# Substitutions in a minibinder against a methylated-DNA--protein-cysteine methyltransferase

The starting design was a helical, 71-residue minibinder set against the methylated-DNA--protein-cysteine methyltransferase of Candidatus Peregrinibacteria.

Target sequence, possibly a single domain: MPITLLKSHIETPIGYLEVSGTEQGITSITFLDEKPDTVQSDNVHRDVVSQLNEYFDGKRTAFHSLQLSYPATEFQIQVWDTLMNVPFGETISYGELAKRSGHNGAARAVGTAMNVNPLPLIIPCHRVLPADRSLGDYAFGAERKRWLLEHEASHRSTSSGSKKVM

Starting binder sequence: RLKFEELRKALGWSREEAIFFVNYYLALKSGEIEGFEKNPLYHELKELYEKAREKFSEEDFDELIEYLESQ

The predicted pose of the binder on its target:
Amino acid sequence: MPITLLKSHIETPIGYLEVSGTEQGITSITFLDEKPDTVQSDNVHRDVVSQLNEYFDGKRTAFHSLQLSYPATEFQIQVWDTLMNVPFGETISYGELAKRSGHNGAARAVGTAMNVNPLPLIIPCHRVLPADRSLGDYAFGAERKRWLLEHEASHRSTSSGSKKVM
Amino acid sequence: RLKFEELRKALGWSREEAIFFVNYYLALKSGEIEGFEKNPLYHELKELYEKAREKFSEEDFDELIEYLESQ
């Protein structure tokens, strides 16, 4: 293989994440089914790992200044970039995401883009729900989707306006 | 009808490899392969596609896309 993939692992409340990429950027994030045989930590992806840890600690509501390098079609880029603007603790329907991304009426194709999202969390496909507001499907299981939505709901006021006094 | 997990099992693929495959196939279908040729993972994407074609037809891949869209 002409390109060496660098890997970092993050233990989270809903399983281990594997962050993969090159020195040019992150190519994928995935939840592992089991703890990896060897927990890795590469230096190139430290910023991404730090931001993901802060997210799971409830201290971060948005990701910034990330180097991303994943294969995508123009349609996928348009949908995923639009989805990245859906704030922490909010949700959007498949149809509205299609509309906002410039693809009105393409809710089914948007669903495919959610299923093949290479960068869950950074591209927040867990925030996309069916129009009836049911939980719907998630590439990493309904339990993880529920956890993420509840996590964001419970930390919304703490993260935004962190100096507020109640 | 070919399902995402059946593809993975038949080829012994991780979820990441299956996602890369689907995204590569979508680029082939859309005529956007030029952007993928610059991706540092291009050879791996092409190898994934070629391995899948040993067991499945493009009609099978189209059925997989329809399945993903119905979810």

Binder helix 2 lay across target Ser28, Pro71, Gln76, Asn115, Val116 and Phe140. The stretch from binder Glu32 to Leu45 met target Thr27 and Pro71 through Glu74, while helix 5 rested on target Arg108, Thr112 and Asn115.

All structures and outcomes described here were computed from models of the interface, not measured. Each step altered the template, meaning the best binder up to that point.

## 1. p.Glu44Tyr

The substitution p.Glu44Tyr gave a predicted gain and entered the template. In helix 4, Glu44 had only grazed target Met1 and Ile3, and tyrosine made no lasting contact. Binder Glu16 acquired a hydrogen bond to target Ser20, but the local contacts did not explain the gain.

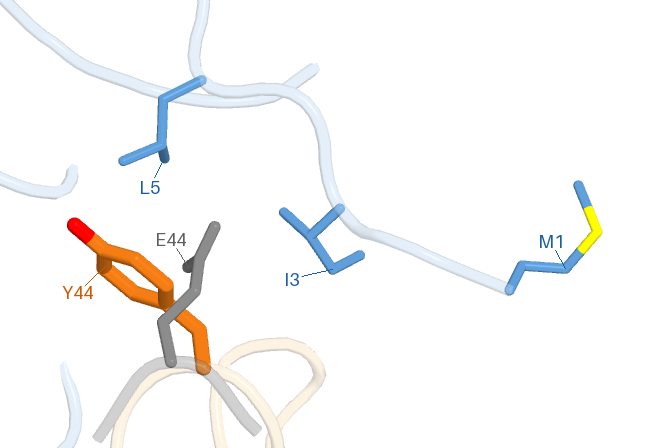
Binder p.Glu44Tyr is shown near target Met1, Ile3 and Leu5, with the old side chain gray, the new one orange and target residues blue. Here and below, any dashes link polar atoms that lie close in one sampled model; the description keeps to bonds found in a majority of the models.

## 2. p.Phe20Glu + p.Phe36Leu

A large predicted loss followed p.Phe20Glu + p.Phe36Leu, and the template was kept. Phe20 in helix 2 had rested against target Thr27, and Phe36 in helix 3 against target Pro71 and Ala72. The variant could not be placed reliably. Removing aromatic surface may have mattered, but neither substitution was tested alone.

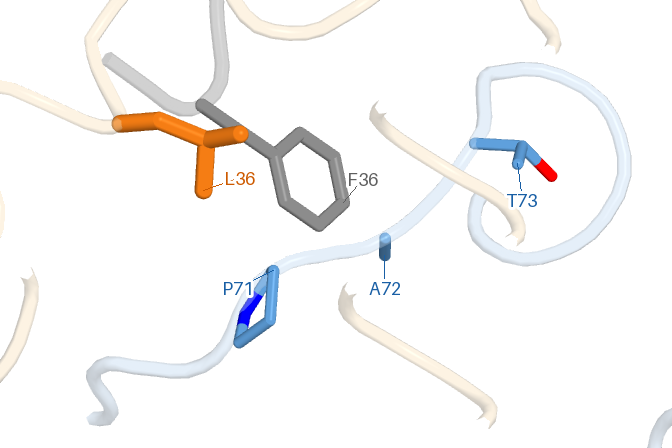
Binder p.Phe36Leu is shown beside target Pro71, Ala72 and Thr73.

## 3. p.Arg15Glu

The charge reversal p.Arg15Glu caused a large predicted loss and was discarded. From helix 2, Arg15 had touched target Phe140 and hydrogen-bonded to the backbone of target Asn115. Glutamate kept only the Phe140 contact, and its negative charge plausibly suited the aromatic ring and nearby backbone oxygens poorly.

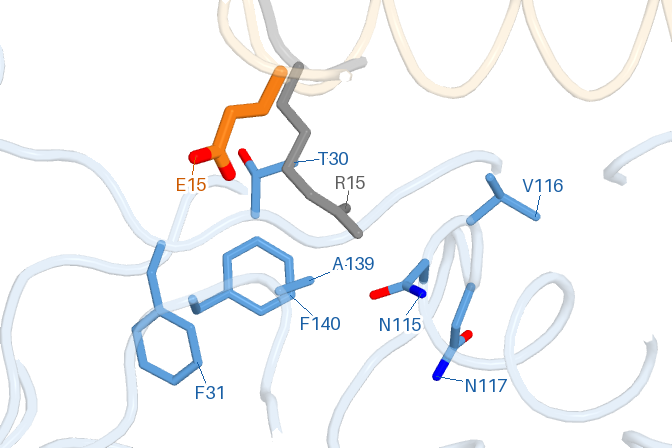
Binder p.Arg15Glu is shown with target residues including Asn115 and Phe140.

## 4. p.Arg15Trp + p.Val22Leu

With p.Arg15Trp + p.Val22Leu, the prediction was essentially unchanged, and the template stood. Trp15 exchanged the hydrogen bond to target Asn115 for broader packing over target Thr30, Ala139 and Phe140. Leu22, also in helix 2, met target Val116 as valine had. Helix 5 lost contacts with target Thr112, possibly offsetting the added packing.

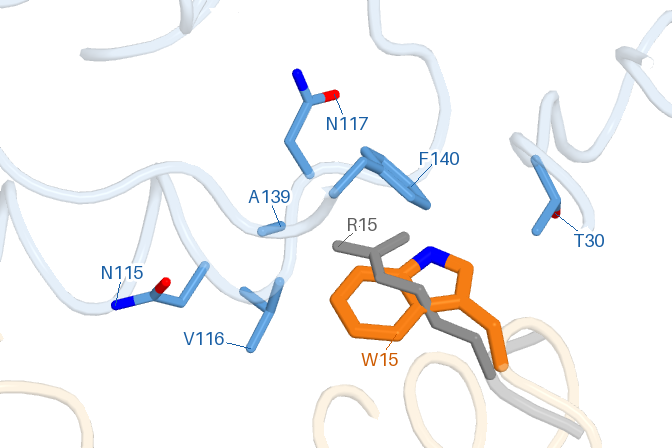
Binder p.Arg15Trp is shown with target residues including Thr30, Ala139 and Phe140.

## 5. p.Glu32Gln + p.Leu41Ser

The pair p.Glu32Gln + p.Leu41Ser was dropped after a large predicted loss. Both positions lay in loops. Glu32 had touched target Thr73 and Glu74, hydrogen-bonding to the latter's backbone, and Leu41 had covered target Ile3, Thr27 and Pro71. Small, polar serine probably could not replace that packing, although the paired change and an uncertain binding orientation left the cause unresolved.

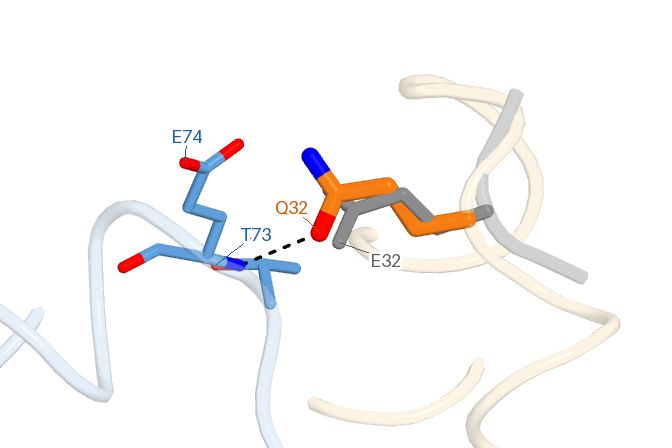
Binder p.Glu32Gln is shown beside target Thr73 and Glu74.

## 6. p.Glu32Ile + p.Glu69Phe

Combining p.Glu32Ile + p.Glu69Phe produced a large predicted loss, so neither was retained. Besides the Glu32 contacts, the template had Glu69 in helix 5 against target Arg108, with its backbone hydrogen-bonded to target Thr112. Hydrophobic replacements may have suited these polar surroundings badly, but no dependable model of the complex emerged.

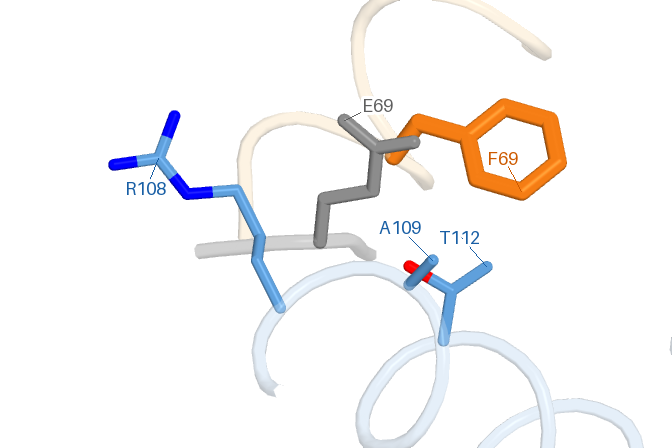
Binder p.Glu69Phe is shown near target Arg108, Ala109 and Thr112.

## 7. p.Arg15Ala

The truncation p.Arg15Ala was predicted to be neutral and was not adopted. Alanine gave up the contacts with target Asn115 and Phe140, while binder Ile19 reached target Pro118 and binder Asn23 bonded to the target Val116 backbone. Arginine thus seemed dispensable, suggesting that the loss in step 3 came from introducing an acid.

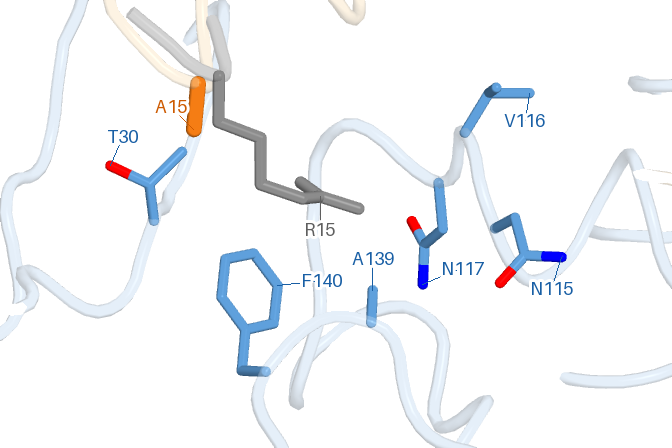
Binder p.Arg15Ala is shown with target residues including Asn115, Val116 and Phe140.

## 8. p.Ile65Asn

A predicted loss ruled out p.Ile65Asn. Ile65 in helix 5 had merely brushed target Thr112, and asparagine held no persistent contact. Nearby, binder Leu68 lost contacts with target Thr112 and Asn115, as did binder Glu69 with target Arg108. Isoleucine may have helped support the helix within the binder.

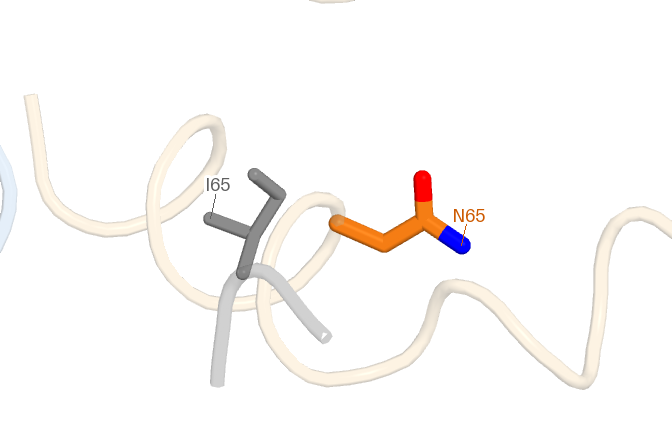
Binder p.Ile65Asn is shown with the old binder overlaid on the new pose and no target residue close enough to draw.

## 9. p.Phe20Gln + p.Leu41Ile

Together, p.Phe20Gln + p.Leu41Ile yielded a predicted gain and formed the new template. Gln20 replaced packing against target Thr27 with a hydrogen bond to its backbone, a natural role for an amide. Ile41 kept target Thr27 and Pro71 but left Ile3. Binder Asn23 and Asn39 gained bonds to the backbones of target Val116 and Ser69, respectively, and binder Tyr44 reached target Leu5. These contacts apparently outweighed polar interactions lost by binder Arg15 and Glu16, although neither substitution could be credited separately.

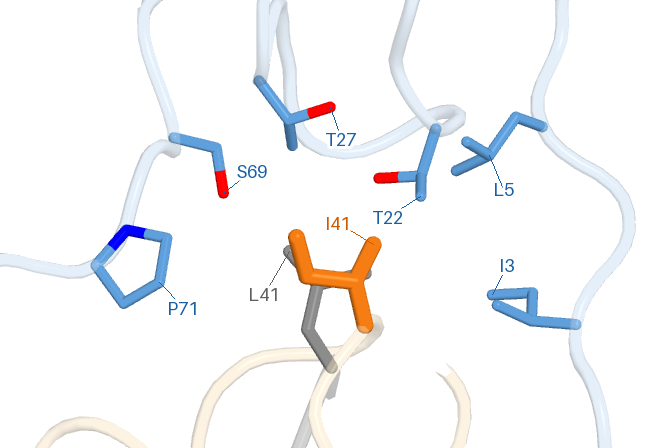
Binder p.Leu41Ile is shown with target residues including Ile3, Thr27 and Pro71.

## 10. p.Pro40Glu

The prediction hardly moved with p.Pro40Glu, leaving the template in place. Loop residue Pro40 had touched target Gln24. Glutamate added packing against target Ile3 and Thr22 and hydrogen bonds to Thr22 and Ser69. The cost of desolvating a charge or loosening the loop may have cancelled any benefit.

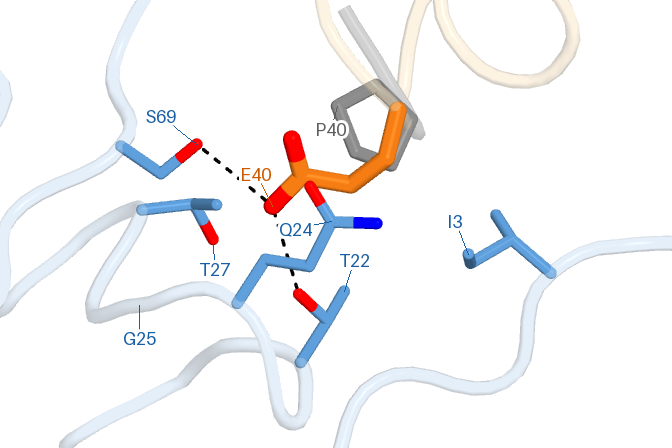
Binder p.Pro40Glu is shown with target residues including Thr22, Gln24 and Ser69.

## 11. p.Ile41Val

The substitution p.Ile41Val brought a large predicted loss and was set aside. Valine, one carbon smaller, kept target Thr27 but no longer reached Pro71. Binder Phe36 also parted from target Ala72, and binder Asn39 from target Ser69 and Pro71. Bulk at position 41 seemed to help seat this whole segment.

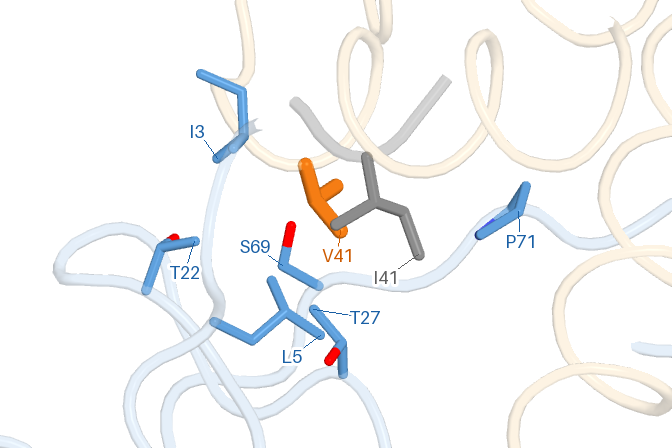
Binder p.Ile41Val is shown with target residues including Thr27, Ser69 and Pro71.

## 12. p.Asn39Tyr

Neither a predicted gain nor a loss came from p.Asn39Tyr, and the template kept asparagine. This loop residue had bonded to the target Ser69 backbone and touched Pro71. Tyrosine instead lay along target Ser69, Tyr70 and Pro71, apparently an even trade of hydrogen bonding for packing.

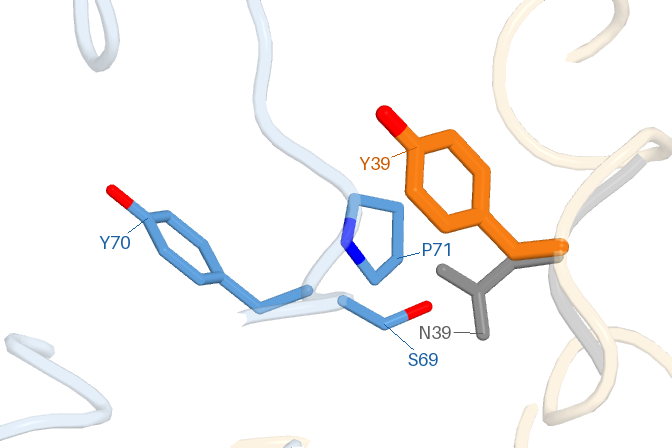
Binder p.Asn39Tyr is shown beside target Ser69, Tyr70 and Pro71.

## 13. p.Glu69Ile

Introducing p.Glu69Ile led to a large predicted loss, so glutamate stayed. The residue's backbone hydrogen bond moved from target Thr112 to Arg108. Farther away, binder Val22, Phe36 and Asn39 lost contacts with target Val116, Ala72 and Ser69, respectively. The branched, nonpolar side chain may have shifted how the binder sat.

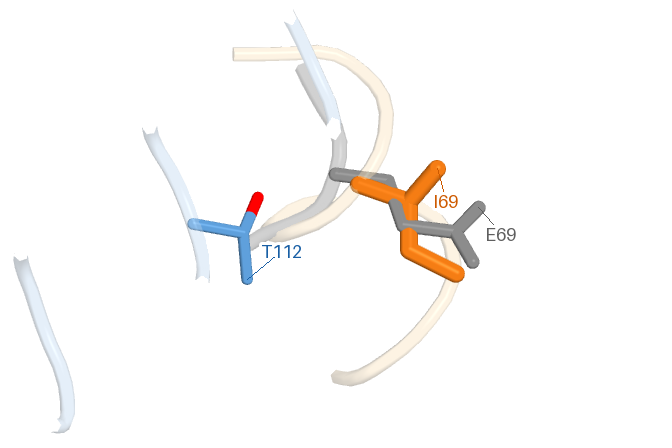
Binder p.Glu69Ile is shown near target Thr112, with the old binder overlaid on the new pose.

## 14. p.Ser30Asp + p.Ile41Val

The variant p.Ser30Asp + p.Ile41Val showed a large predicted loss and went no further. Position 30 in helix 2 only skimmed target Thr73 before and after. Val41 this time retained both target Thr27 and Pro71, so the contacts did not explain the result. Valine alone had been enough for a large loss in step 11, perhaps through a looser fit.

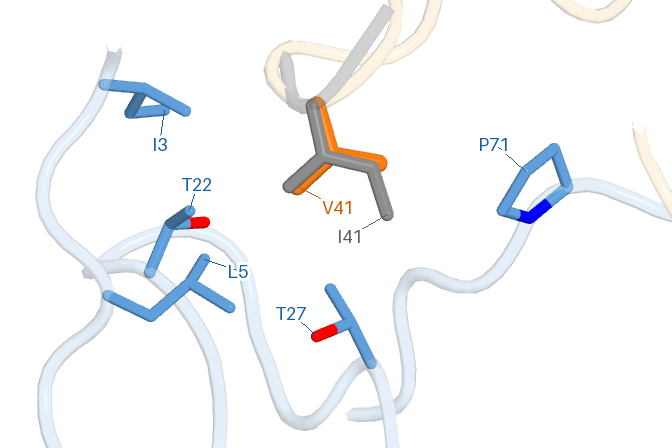
Binder p.Ile41Val is shown with target Ile3, Leu5, Thr22, Thr27 and Pro71.

## 15. p.Ile65Ser

For p.Ile65Ser, the outcome was a predicted loss, and the template held. The faint contact with target Thr112 disappeared, although the binder Leu68 backbone gained a hydrogen bond to that residue. As in step 8, a polar replacement fared worse, consistent with a structural role for isoleucine.

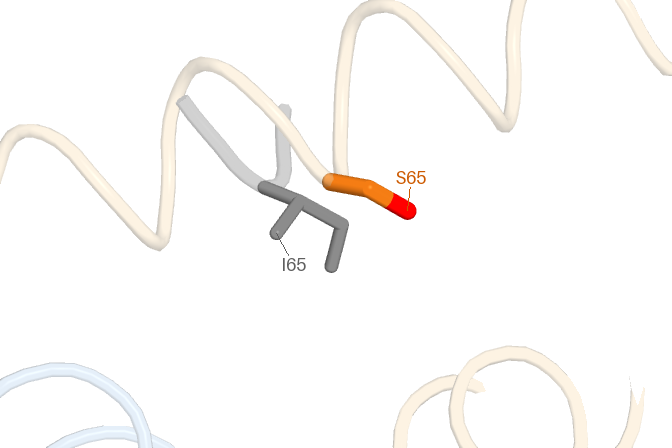
Binder p.Ile65Ser is shown with no target residue close enough to draw.

## 16. p.His43Glu + p.Glu47Trp

A predicted gain carried p.His43Glu + p.Glu47Trp into the template. Neither helix 4 position had consistently touched the target. Now Glu43 met target Pro2, and Trp47 covered target Met1 and Pro2. Binder Ile41 and Tyr44 also reached target Ile3 and Met1, respectively. The pair probably helped by extending the interface over the target's nonpolar amino terminus.

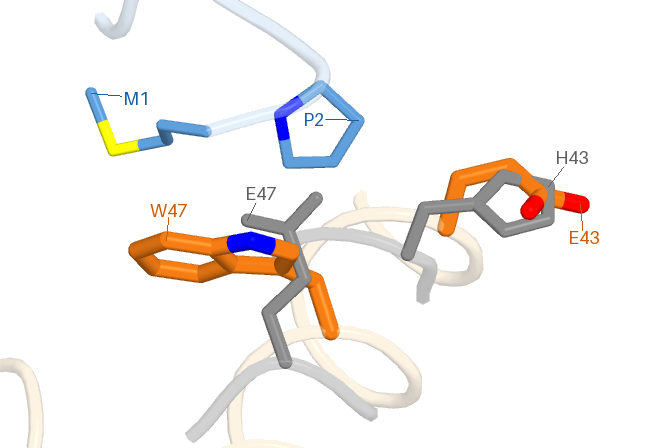
Binder p.His43Glu + p.Glu47Trp is shown beside target Met1 and Pro2.

## 17. p.Asn23His

The substitution p.Asn23His incurred a large predicted loss and was rejected. Asn23 in helix 2 had touched target Val116 and bridged its backbone to target Gln76 through hydrogen bonds. Histidine kept Gln76 but left Val116, bonding to the target Pro71 backbone and touching Pro71 and Trp80. Binder Leu68 also lost its bond to target Asn115. New contacts apparently could not replace the compact amide's bridge.

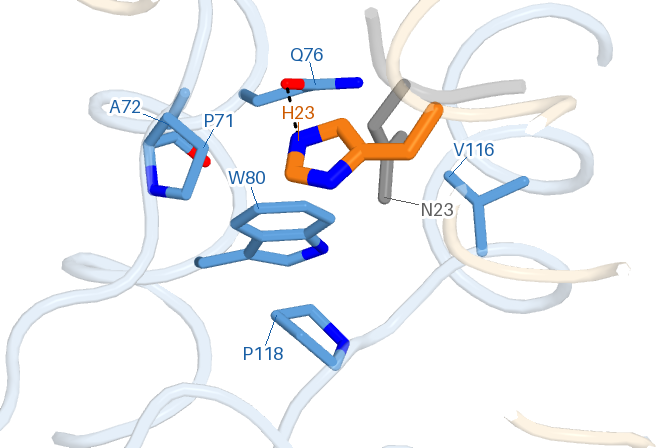
Binder p.Asn23His is shown with target residues including Pro71, Gln76, Trp80 and Val116.

## 18. p.Glu6Asp + p.Asn39Tyr

Little predicted change accompanied p.Glu6Asp + p.Asn39Tyr, and neither was kept. Position 6 in helix 1 made no lasting target contact in either form. Tyr39 again traded the hydrogen bond for packing along target Ser69, Tyr70 and Pro71, echoing step 12.

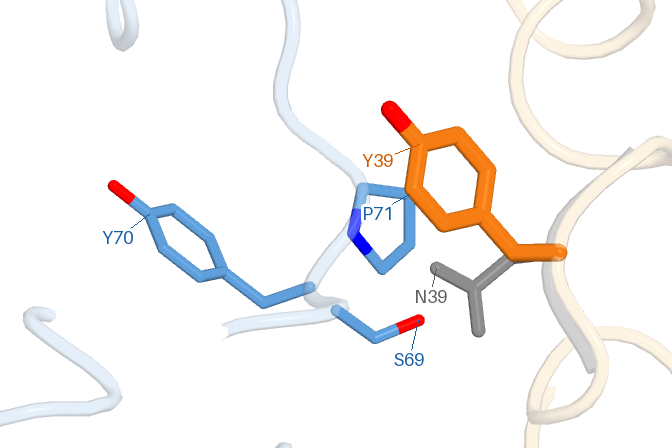
Binder p.Asn39Tyr is shown with target Ser69, Tyr70 and Pro71.

## The best design and what the predictions favored

The best design came from step 16 and carried p.Phe20Gln + p.Leu41Ile + p.His43Glu + p.Glu44Tyr + p.Glu47Trp. It showed a large predicted gain over the start, with a confidently modelled interface.

Final binder sequence: RLKFEELRKALGWSREEAIQFVNYYLALKSGEIEGFEKNPIYEYLKWLYEKAREKFSEEDFDELIEYLESQ

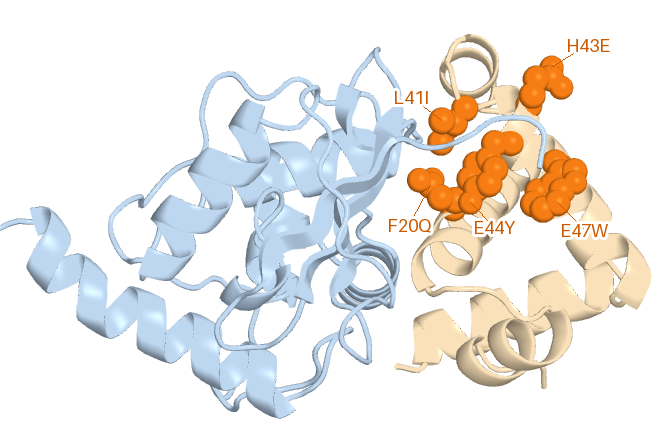
The final complex is shown with the target pale blue, the binder pale orange and side chains differing from the start as orange spheres.

The predictions favored a helix 2 that combined amides with nonpolar packing. Binder Asn23 bridged target Gln76 and Val116, binder Gln20 bonded to the target Thr27 backbone, and binder Ile19 and Val22 covered target Val116. Around target Pro71, the preferred design placed the substantial hydrophobic side chains of Phe36 and Ile41. Its aromatic Tyr44 and Trp47, together with Glu43, covered the target's amino terminus. Binder positions 39 and 40 tolerated the alternatives tried, and position 15 accepted alanine.

The predictions argued against an acid at binder position 15, histidine at 23, valine at 41, small polar residues at 65 and isoleucine at 69. They also supported keeping binder Glu32 and Phe36, though less firmly, because those were changed only in pairs.